Side-chain preferences of a minibinder against a DUF1877 family protein

Target, a DUF1877 family protein from Cyanobacteriota: MGIILELKQVSPYLLEKLKEYPDFVELFLDAKYLPDSPFWHEFTINPDDSDDVEWFNEFTNLAAETLERLIKEKPDEFEKLKEDIPLIIAEGKAKYLDIDKTWRPMIFLLTGYDFYDEYVHQMGLIVSKNQQDNLPLINAVFGGKGIEYYAGDMPLLYLTADEVKKIAEALSKFTQSMIRERLKFKGLKEDSYDHLLDYTYNSLVRYYQDAAEKGNAMFLDFG

Starting minibinder, 65 residues: MSDDELEDKAFVKAFADIINGKTGLKETVAQKIKLLARFLEIKEKSERGKRRQKPNEKADKKFKK

Predicted complex (target, then binder):
């Protein structure tokens, strides 16, 4: 079991609200488990299996339980945010991108840096010696700043809408051909990365492009 | 608590300040990668022993294609 990375679009308006009222980040994140969320479209729940039913009820009730707790524990913040709750729920339900544990090899593909190896292979630096030219690519999976919230063990990382646009542009110029060339320089077998490139990398690029077109910011949730 | 665990907790407490710019430090790309790597290593050690299974992890075992 390891840390997974999920990317989640958020409007600039709601990003600023959640920065001001960070305890409501949990409600936003829990909303993806509501029963009408796209999250459930990839699952089949057997109503005759009590474990499936208990699992489904446990997660579909999370947002309501979190909201009830926030009303009791933060009543003044709730009163200030109550007109925004429908937006928190609606945006929280929207489709997210789960790249699972692939964030580590993705960092290598995007930057040339091996995440755990201090004796770093410099393939990303061979392409550009100016490390600032690589910042948009690195931020695609590292994020930028963070929001500390009650239920999180670490900050929820985020990128502003402007940062998302810069990253989407940088990813559009960083082709699979360039990635495969980096693999060859490291002496790696390209076909070992076919699934990562054909599925995960393309999904990452498309998700950033969609966010940029909508003018959205991005949450990066390492969990 | 061991000395390593105390150092890890101190780093976690400082991490949010570093990434939010409260320390005044400007990181190079390589420094940013190393800071996040250390933070995620600490989080992974903690999660292996302490956190309840998240919905996505249970769904991965039971329902994903």
């Amino acid at each position: 079991m390891g840390i997974i990375l999920e990317l989640k679009q958020v409007s600039p308006y709601l990003l600023e609200k959640l920065k001001e009222y960070p305890d409501f980040v949990e409600l936003f994140l829990d909303a993806k488990y509501l029963p009408d969320s796209p999250f459930w479209h990839e699952f089949t729940i057997n109503p005759d299996d009590s474990d499936d039913v208990e699992w489904f009820n446990e997660f579909t009730n999370l947002a309501a339980e979190t909201l009830e707790r926030l009303i009791k524990e933060k009543p003044d913040e709730f009163e200030k945010l109550k007109e925004d709750i429908p937006l928190i729920i609606a945006e929280g339900k929207a489709k997210y991108l789960d790249i699972d544990k692939t964030w580590r090899p993705m960092i290598f593909l995007l930057t040339g840096y091996d995440f755990y190896d201090e004796y770093v292979h410099q393939m990303g630096l061979i392409v550009s010696k100016n490390q600032q030219d690589n910042l948009p690519l690195i931020n695609a999976v590292f994020g930028g700043k963070g929001i500390e919230y009650y239920a999180g063990d670490m900050p929820l990382l985020y990128l502003t809408a402007d940062e998302v646009k810069k990253i989407a542009e940088a990813l559009s110029k960083f082709t699979q051909s360039m990635i495969r060339e980096r693999l060859k320089f490291k002496g790696l077998k390209e076909d070992s990365y076919d699934h990562l490139l054909d599925y995960t990398y393309n999904s990452l690029v498309r998700y950033y492009q969609d966010a940029a077109e909508k003018g959205n910011a991005m949450f990066l949730d390492f969990g | 608590m061991s000395d390593d665990e105390l150092e890890d907790k101190a780093f976690v407490k400082a991490f949010a300040d570093i990434i939010n710019g409260k320390t005044g430090l400007k990181e190079t790309v390589a420094q940013k990668i190393k800071l996040l790597a250390r933070f995620l290593e600490i989080k992974e050690k903690s999660e292996r022993g302490k956190r309840r299974q998240k919905p996505n992890e249970k769904a991965d075992k039971k329902f994903k294609k």

All structures and binding outcomes described here were computed by a model, and none was measured.

The site combined nonpolar surfaces with exposed backbone and several acidic side chains. In the starting design, binder helix 1 lay along target K145, G146, E148 and P155. Helix 2 crossed a hydrophobic stretch running from target Y113, F115, I138 and F142 to I3, W103, M154 and F222. Helix 3 and the binder's tail reached an aromatic patch around target F43, W55 and F59, with D52 at its edge. Each variant was made from the best design so far, called the incumbent, and was compared with it.

Variant 1. F39Q was predicted to be damaging. Binder F39, in helix 2, had rested against target M154 and P155, and with glutamine there the binder could not be placed reliably. In this background, the polar amide was probably a poorer partner for those nonpolar side chains than the ring had been.

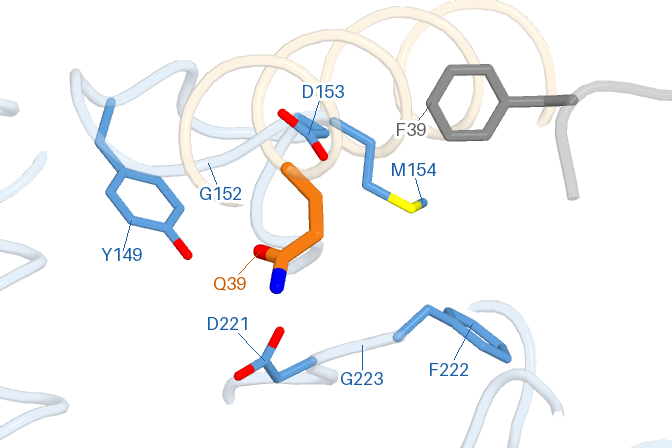
F39Q near target D153, M154 and F222, with the variant laid onto the earlier pose, the old side chain in gray, the new one in orange and target residues in blue. These views use one predicted model apiece and draw its polar contacts as dashes; only those that persist from model to model count as bonds in the text.

Variant 2. The helix 1 replacement I19Y was damaging in the prediction. The isoleucine had lain against target K145, whose side chain offers a run of hydrocarbon beneath its charge. The variant gave no dependable binding geometry, so it could only be inferred that the larger, flat ring fitted this spot less well.

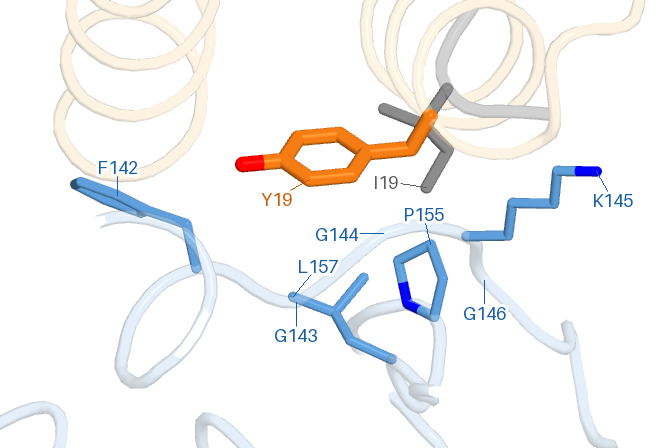
I19Y with target F142, K145, G146, P155 and L157.

Variant 3. For I33N, the predicted effect was damaging. Binder I33 had sat in helix 2 among target Y113, I138 and F142, whereas the variant's position on the target was uncertain. Asparagine has little nonpolar surface and is costly to bury without hydrogen-bond partners, which plausibly made it a poor match for this cluster.

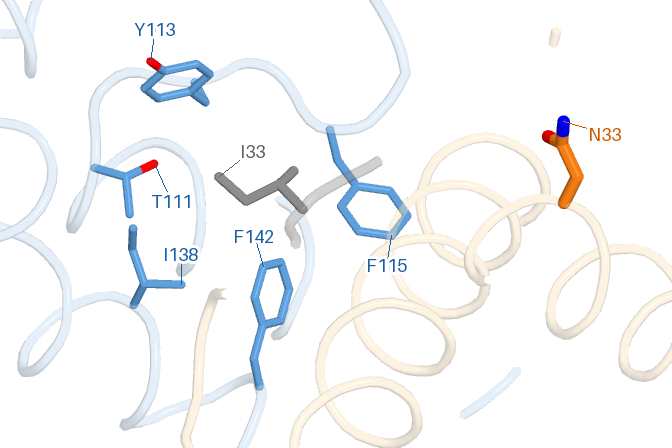
I33N, superimposed on the earlier pose, among target Y113, F115, I138 and F142.

Variant 4. L40N/K62Y/K64L was predicted to be damaging, and the starting design remained the incumbent. Binder L40 in helix 2 had nestled among target I3, W103, M154 and F222, binder K62 in helix 3 had formed a salt bridge with target D52, and K64 in the binder's tail had no lasting contact. No reliable complex emerged. Losing the leucine's packing was a likely cause, but its effect could not be separated from the other replacements.

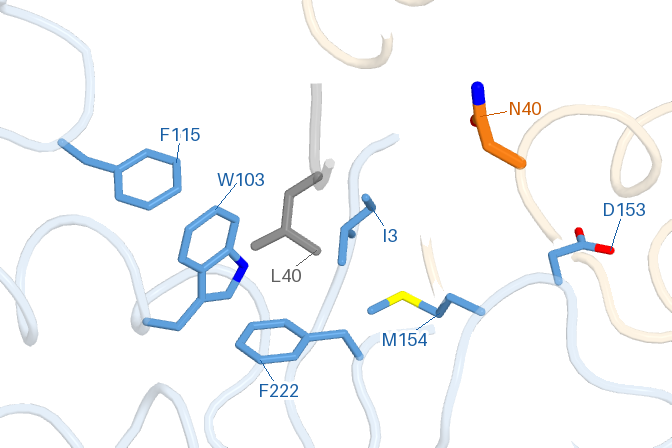
L40N, overlaid on the earlier pose, with target I3, W103, M154 and F222.

Variant 5. K43L was predicted to be advantageous and became the incumbent. In helix 2, the lysine had touched target I3, M154 and G223. Leucine kept I3 and M154 and reached F222 in place of G223, suggesting that an uncharged, branched side chain suited these hydrophobic surroundings better. Elsewhere, binder K13 gained a salt bridge to target E148, and binder V29 met target Y113 and N134.

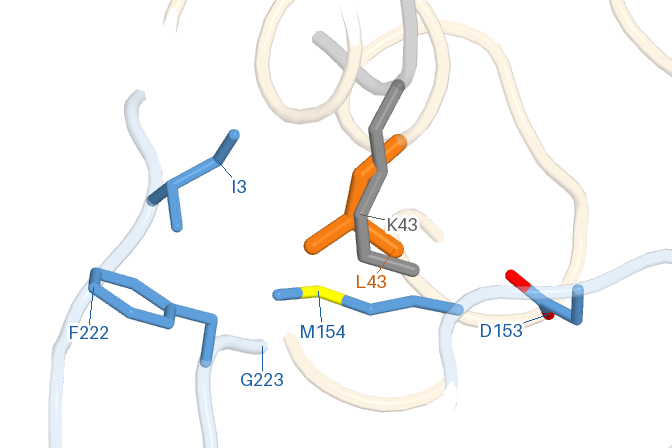
K43L beside target I3, M154, F222 and G223.

Variant 6. The model rated N20L as damaging. Binder N20 in helix 1 had hydrogen-bonded to the backbone of target G146, which a leucine side chain cannot do. Leucine instead lay against target G146, I147, E148 and P155, and the binder shifted, its K13 and A16 both losing contact with target E148. The new packing apparently did not make up for a polar contact that helped position the helix.

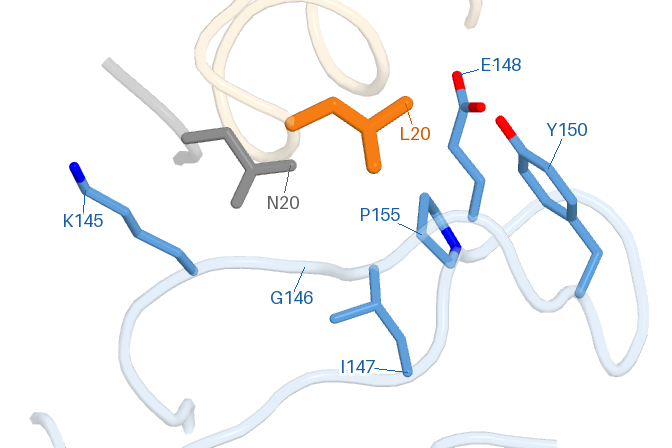
N20L alongside target G146, I147, E148 and P155.

Variant 7. Together, I19Q/F39L/R48K were predicted to be severely damaging. Binder I19 had contacted target K145, and binder F39 had covered target M154 and P155. In the incumbent, R48 of binder helix 3 had hydrogen-bonded to target Y149 and the backbone of M154 and F222, and had formed a salt bridge with D221. The variant could not be docked with confidence. Lysine keeps the charge but lacks arginine's spread of hydrogen-bond donors, a possible contributor, although either of the other replacements could also have been responsible.

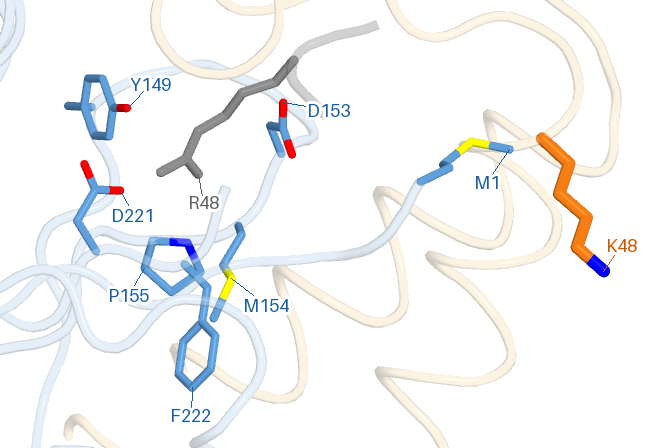
R48K, laid onto the earlier pose, with target Y149, D153, M154, D221 and F222.

Variant 8. I19D came out as damaging in the prediction. The aspartate still touched target K145, but it also sat near the negatively charged target E163, and the salt bridge from binder K13 to target E148 disappeared. Charge repulsion and lost nonpolar surface probably outweighed any attraction to the neighbouring lysine.

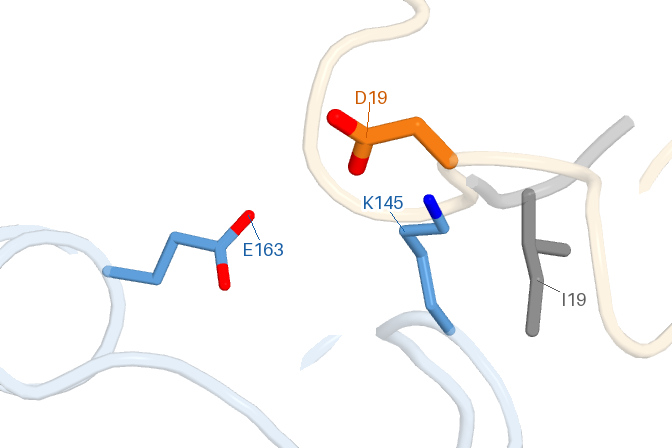
I19D with target K145 and E163, the old binder laid onto the new pose.

Variant 9. E27P/F39Q/K58F was predicted to be strongly advantageous, and all three replacements joined K43L in the incumbent. In helix 3, binder K58 had leaned on target W55, while phenylalanine contacted target I45 and D52 as well, a plausible gain from bringing a ring to an aromatic patch. Binder E27 had only grazed target L135, and the proline made no persistent contact, though it may have stiffened its loop. Binder Q39 retained target M154 but not P155. Because F39Q alone had been damaging in the starting design, its cost was either outweighed or altered in this background. No single replacement could be credited.

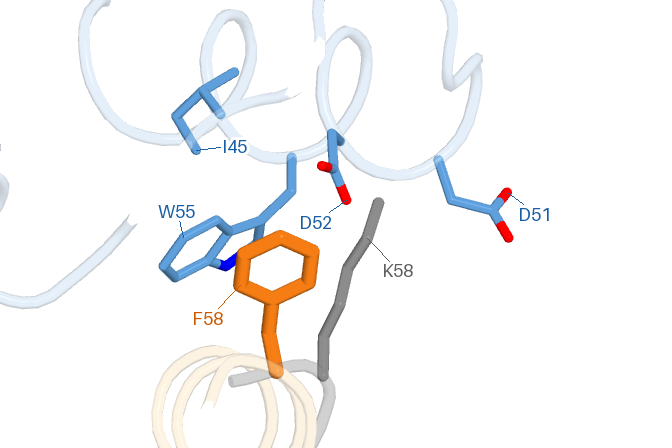
K58F with target I45, D51, D52 and W55.

Variant 10. A severely damaging effect was predicted for A16H/N20K/K64Y. In helix 1, binder A16 had sat against target E148 and binder N20 had bonded to the target G146 backbone, while binder K64 had no regular partner. The variant's placement was unreliable. Crowding at position 16 and loss of the asparagine's hydrogen bond were both plausible, the latter in keeping with N20L, but neither was isolated here.

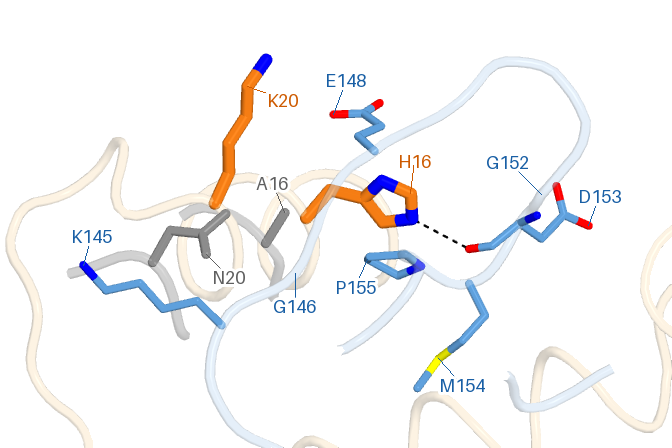
A16H/N20K near target K145, G146, E148 and P155.

Variant 11. A59I was predicted to be tolerated, with no real change, and was not carried forward. The alanine in helix 3 had touched target F43, whereas isoleucine touched target F39. Trading one aromatic neighbour for another seemed to leave the added bulk with no net benefit.

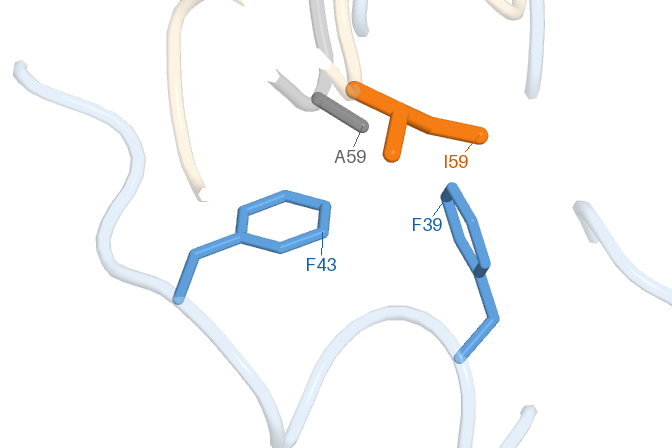
A59I next to target F39 and F43.

Variant 12. On its own, K64L was neutral in the prediction, so the incumbent stood. The lysine in the binder's tail had made no sustained contact, and leucine only brushed target H195, as expected of a peripheral position. This pointed to L40N or K62Y as the trouble in variant 4, although the backgrounds differed.

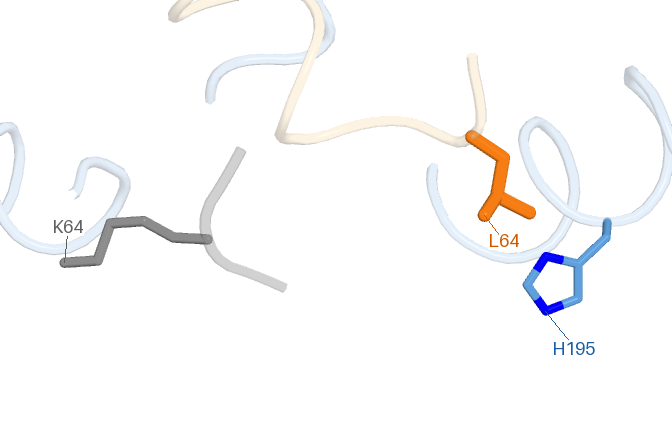
K64L and target H195, with the old binder superimposed on the new pose.

Variant 13. I19V was predicted to be severely damaging. Where isoleucine had rested on target K145, valine lay against target G146 and L157 and made a backbone-to-backbone hydrogen bond with G146. The binder moved, and its K13 and A16 lost hold of target E148. Valine is only one carbon smaller, so this result, taken with those for tyrosine and aspartate, suggested that the position depended on isoleucine's size and shape as well as its nonpolar character.

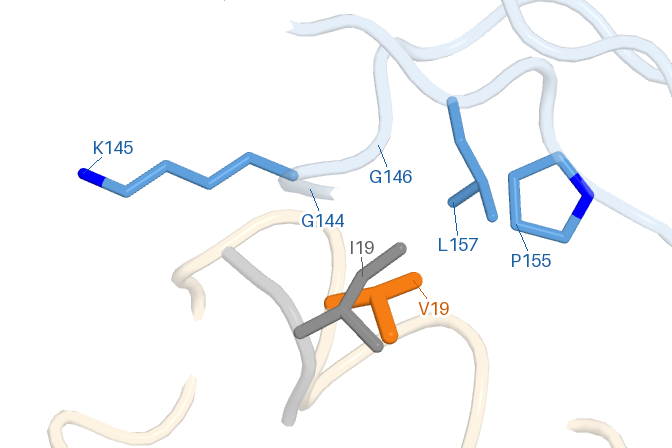
I19V beside target K145, G146 and L157.

Variant 14. With K34Y, the predicted outcome was strongly damaging. Binder K34 in helix 2 had formed a salt bridge with target E118, and tyrosine exchanged it for a glancing contact with target V120. Binder K13, I19 and V29 also parted from target E148, K145 and I138, respectively. The charge pair may have helped seat the binder, though the local contacts did not fully explain so large an effect.

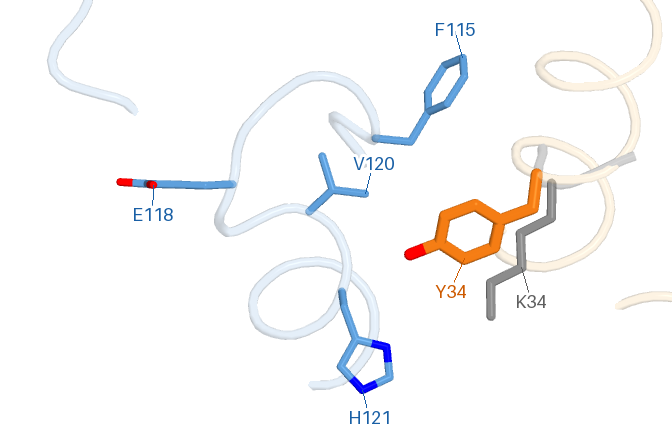
K34Y with target F115, E118, V120 and H121.

Variant 15. P55R was advantageous according to the model and was kept. The proline in helix 3 had contacted target Y33 and F59, and arginine retained only F59. Elsewhere, binder F15 and I19 gained contact with target F142 as binder I33 lost it, and binder Q53 reached target G2. The arginine's own contacts did not explain the gain, but removing a proline may have let the helix settle more favorably.

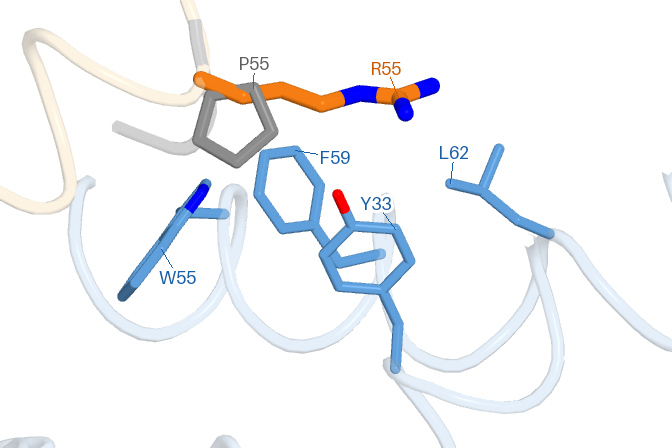
P55R near target Y33, W55, F59 and L62.

The best design overall carried E27P/F39Q/K43L/P55R/K58F. It was predicted to be far better than the starting design, and its interface was modelled with confidence.

Final sequence: MSDDELEDKAFVKAFADIINGKTGLKPTVAQKIKLLARQLEILEKSERGKRRQKRNEFADKKFKK

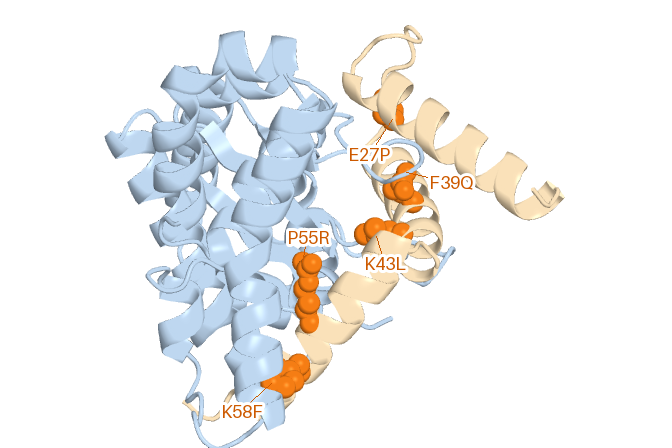
The whole final complex, with the target in pale blue, the binder in pale orange and the side chains that differ from the start as orange spheres.

The predictions favored a nonpolar face on binder helix 2. In the final model, binder I33 lay against target Y113 and F115, binder L36 against target F115, F142 and F222, and binder L40 and L43 against target I3, M154 and F222. Leucine was preferred to lysine at position 43, while lysine was preferred to tyrosine at position 34, near target E118. On helix 1, they favored isoleucine at 19, against target K145, and asparagine at 20, bonded to the target G146 backbone. On helix 3, they favored arginine over proline at 55. The best design also kept binder R48 by target Y149 and D153 and set binder F58 against target W55, although support for F58 came only in combination with binder P27 and Q39.

The predictions argued against resizing binder I19 or making it acidic, giving up the hydrogen bond at 20 or the salt bridge at 34, and putting asparagine at 33 or, less certainly, at 40. Glutamine at 39 was disfavored as a lone change to the starting design, and extra hydrophobic bulk at 59 or 64 offered no predicted benefit.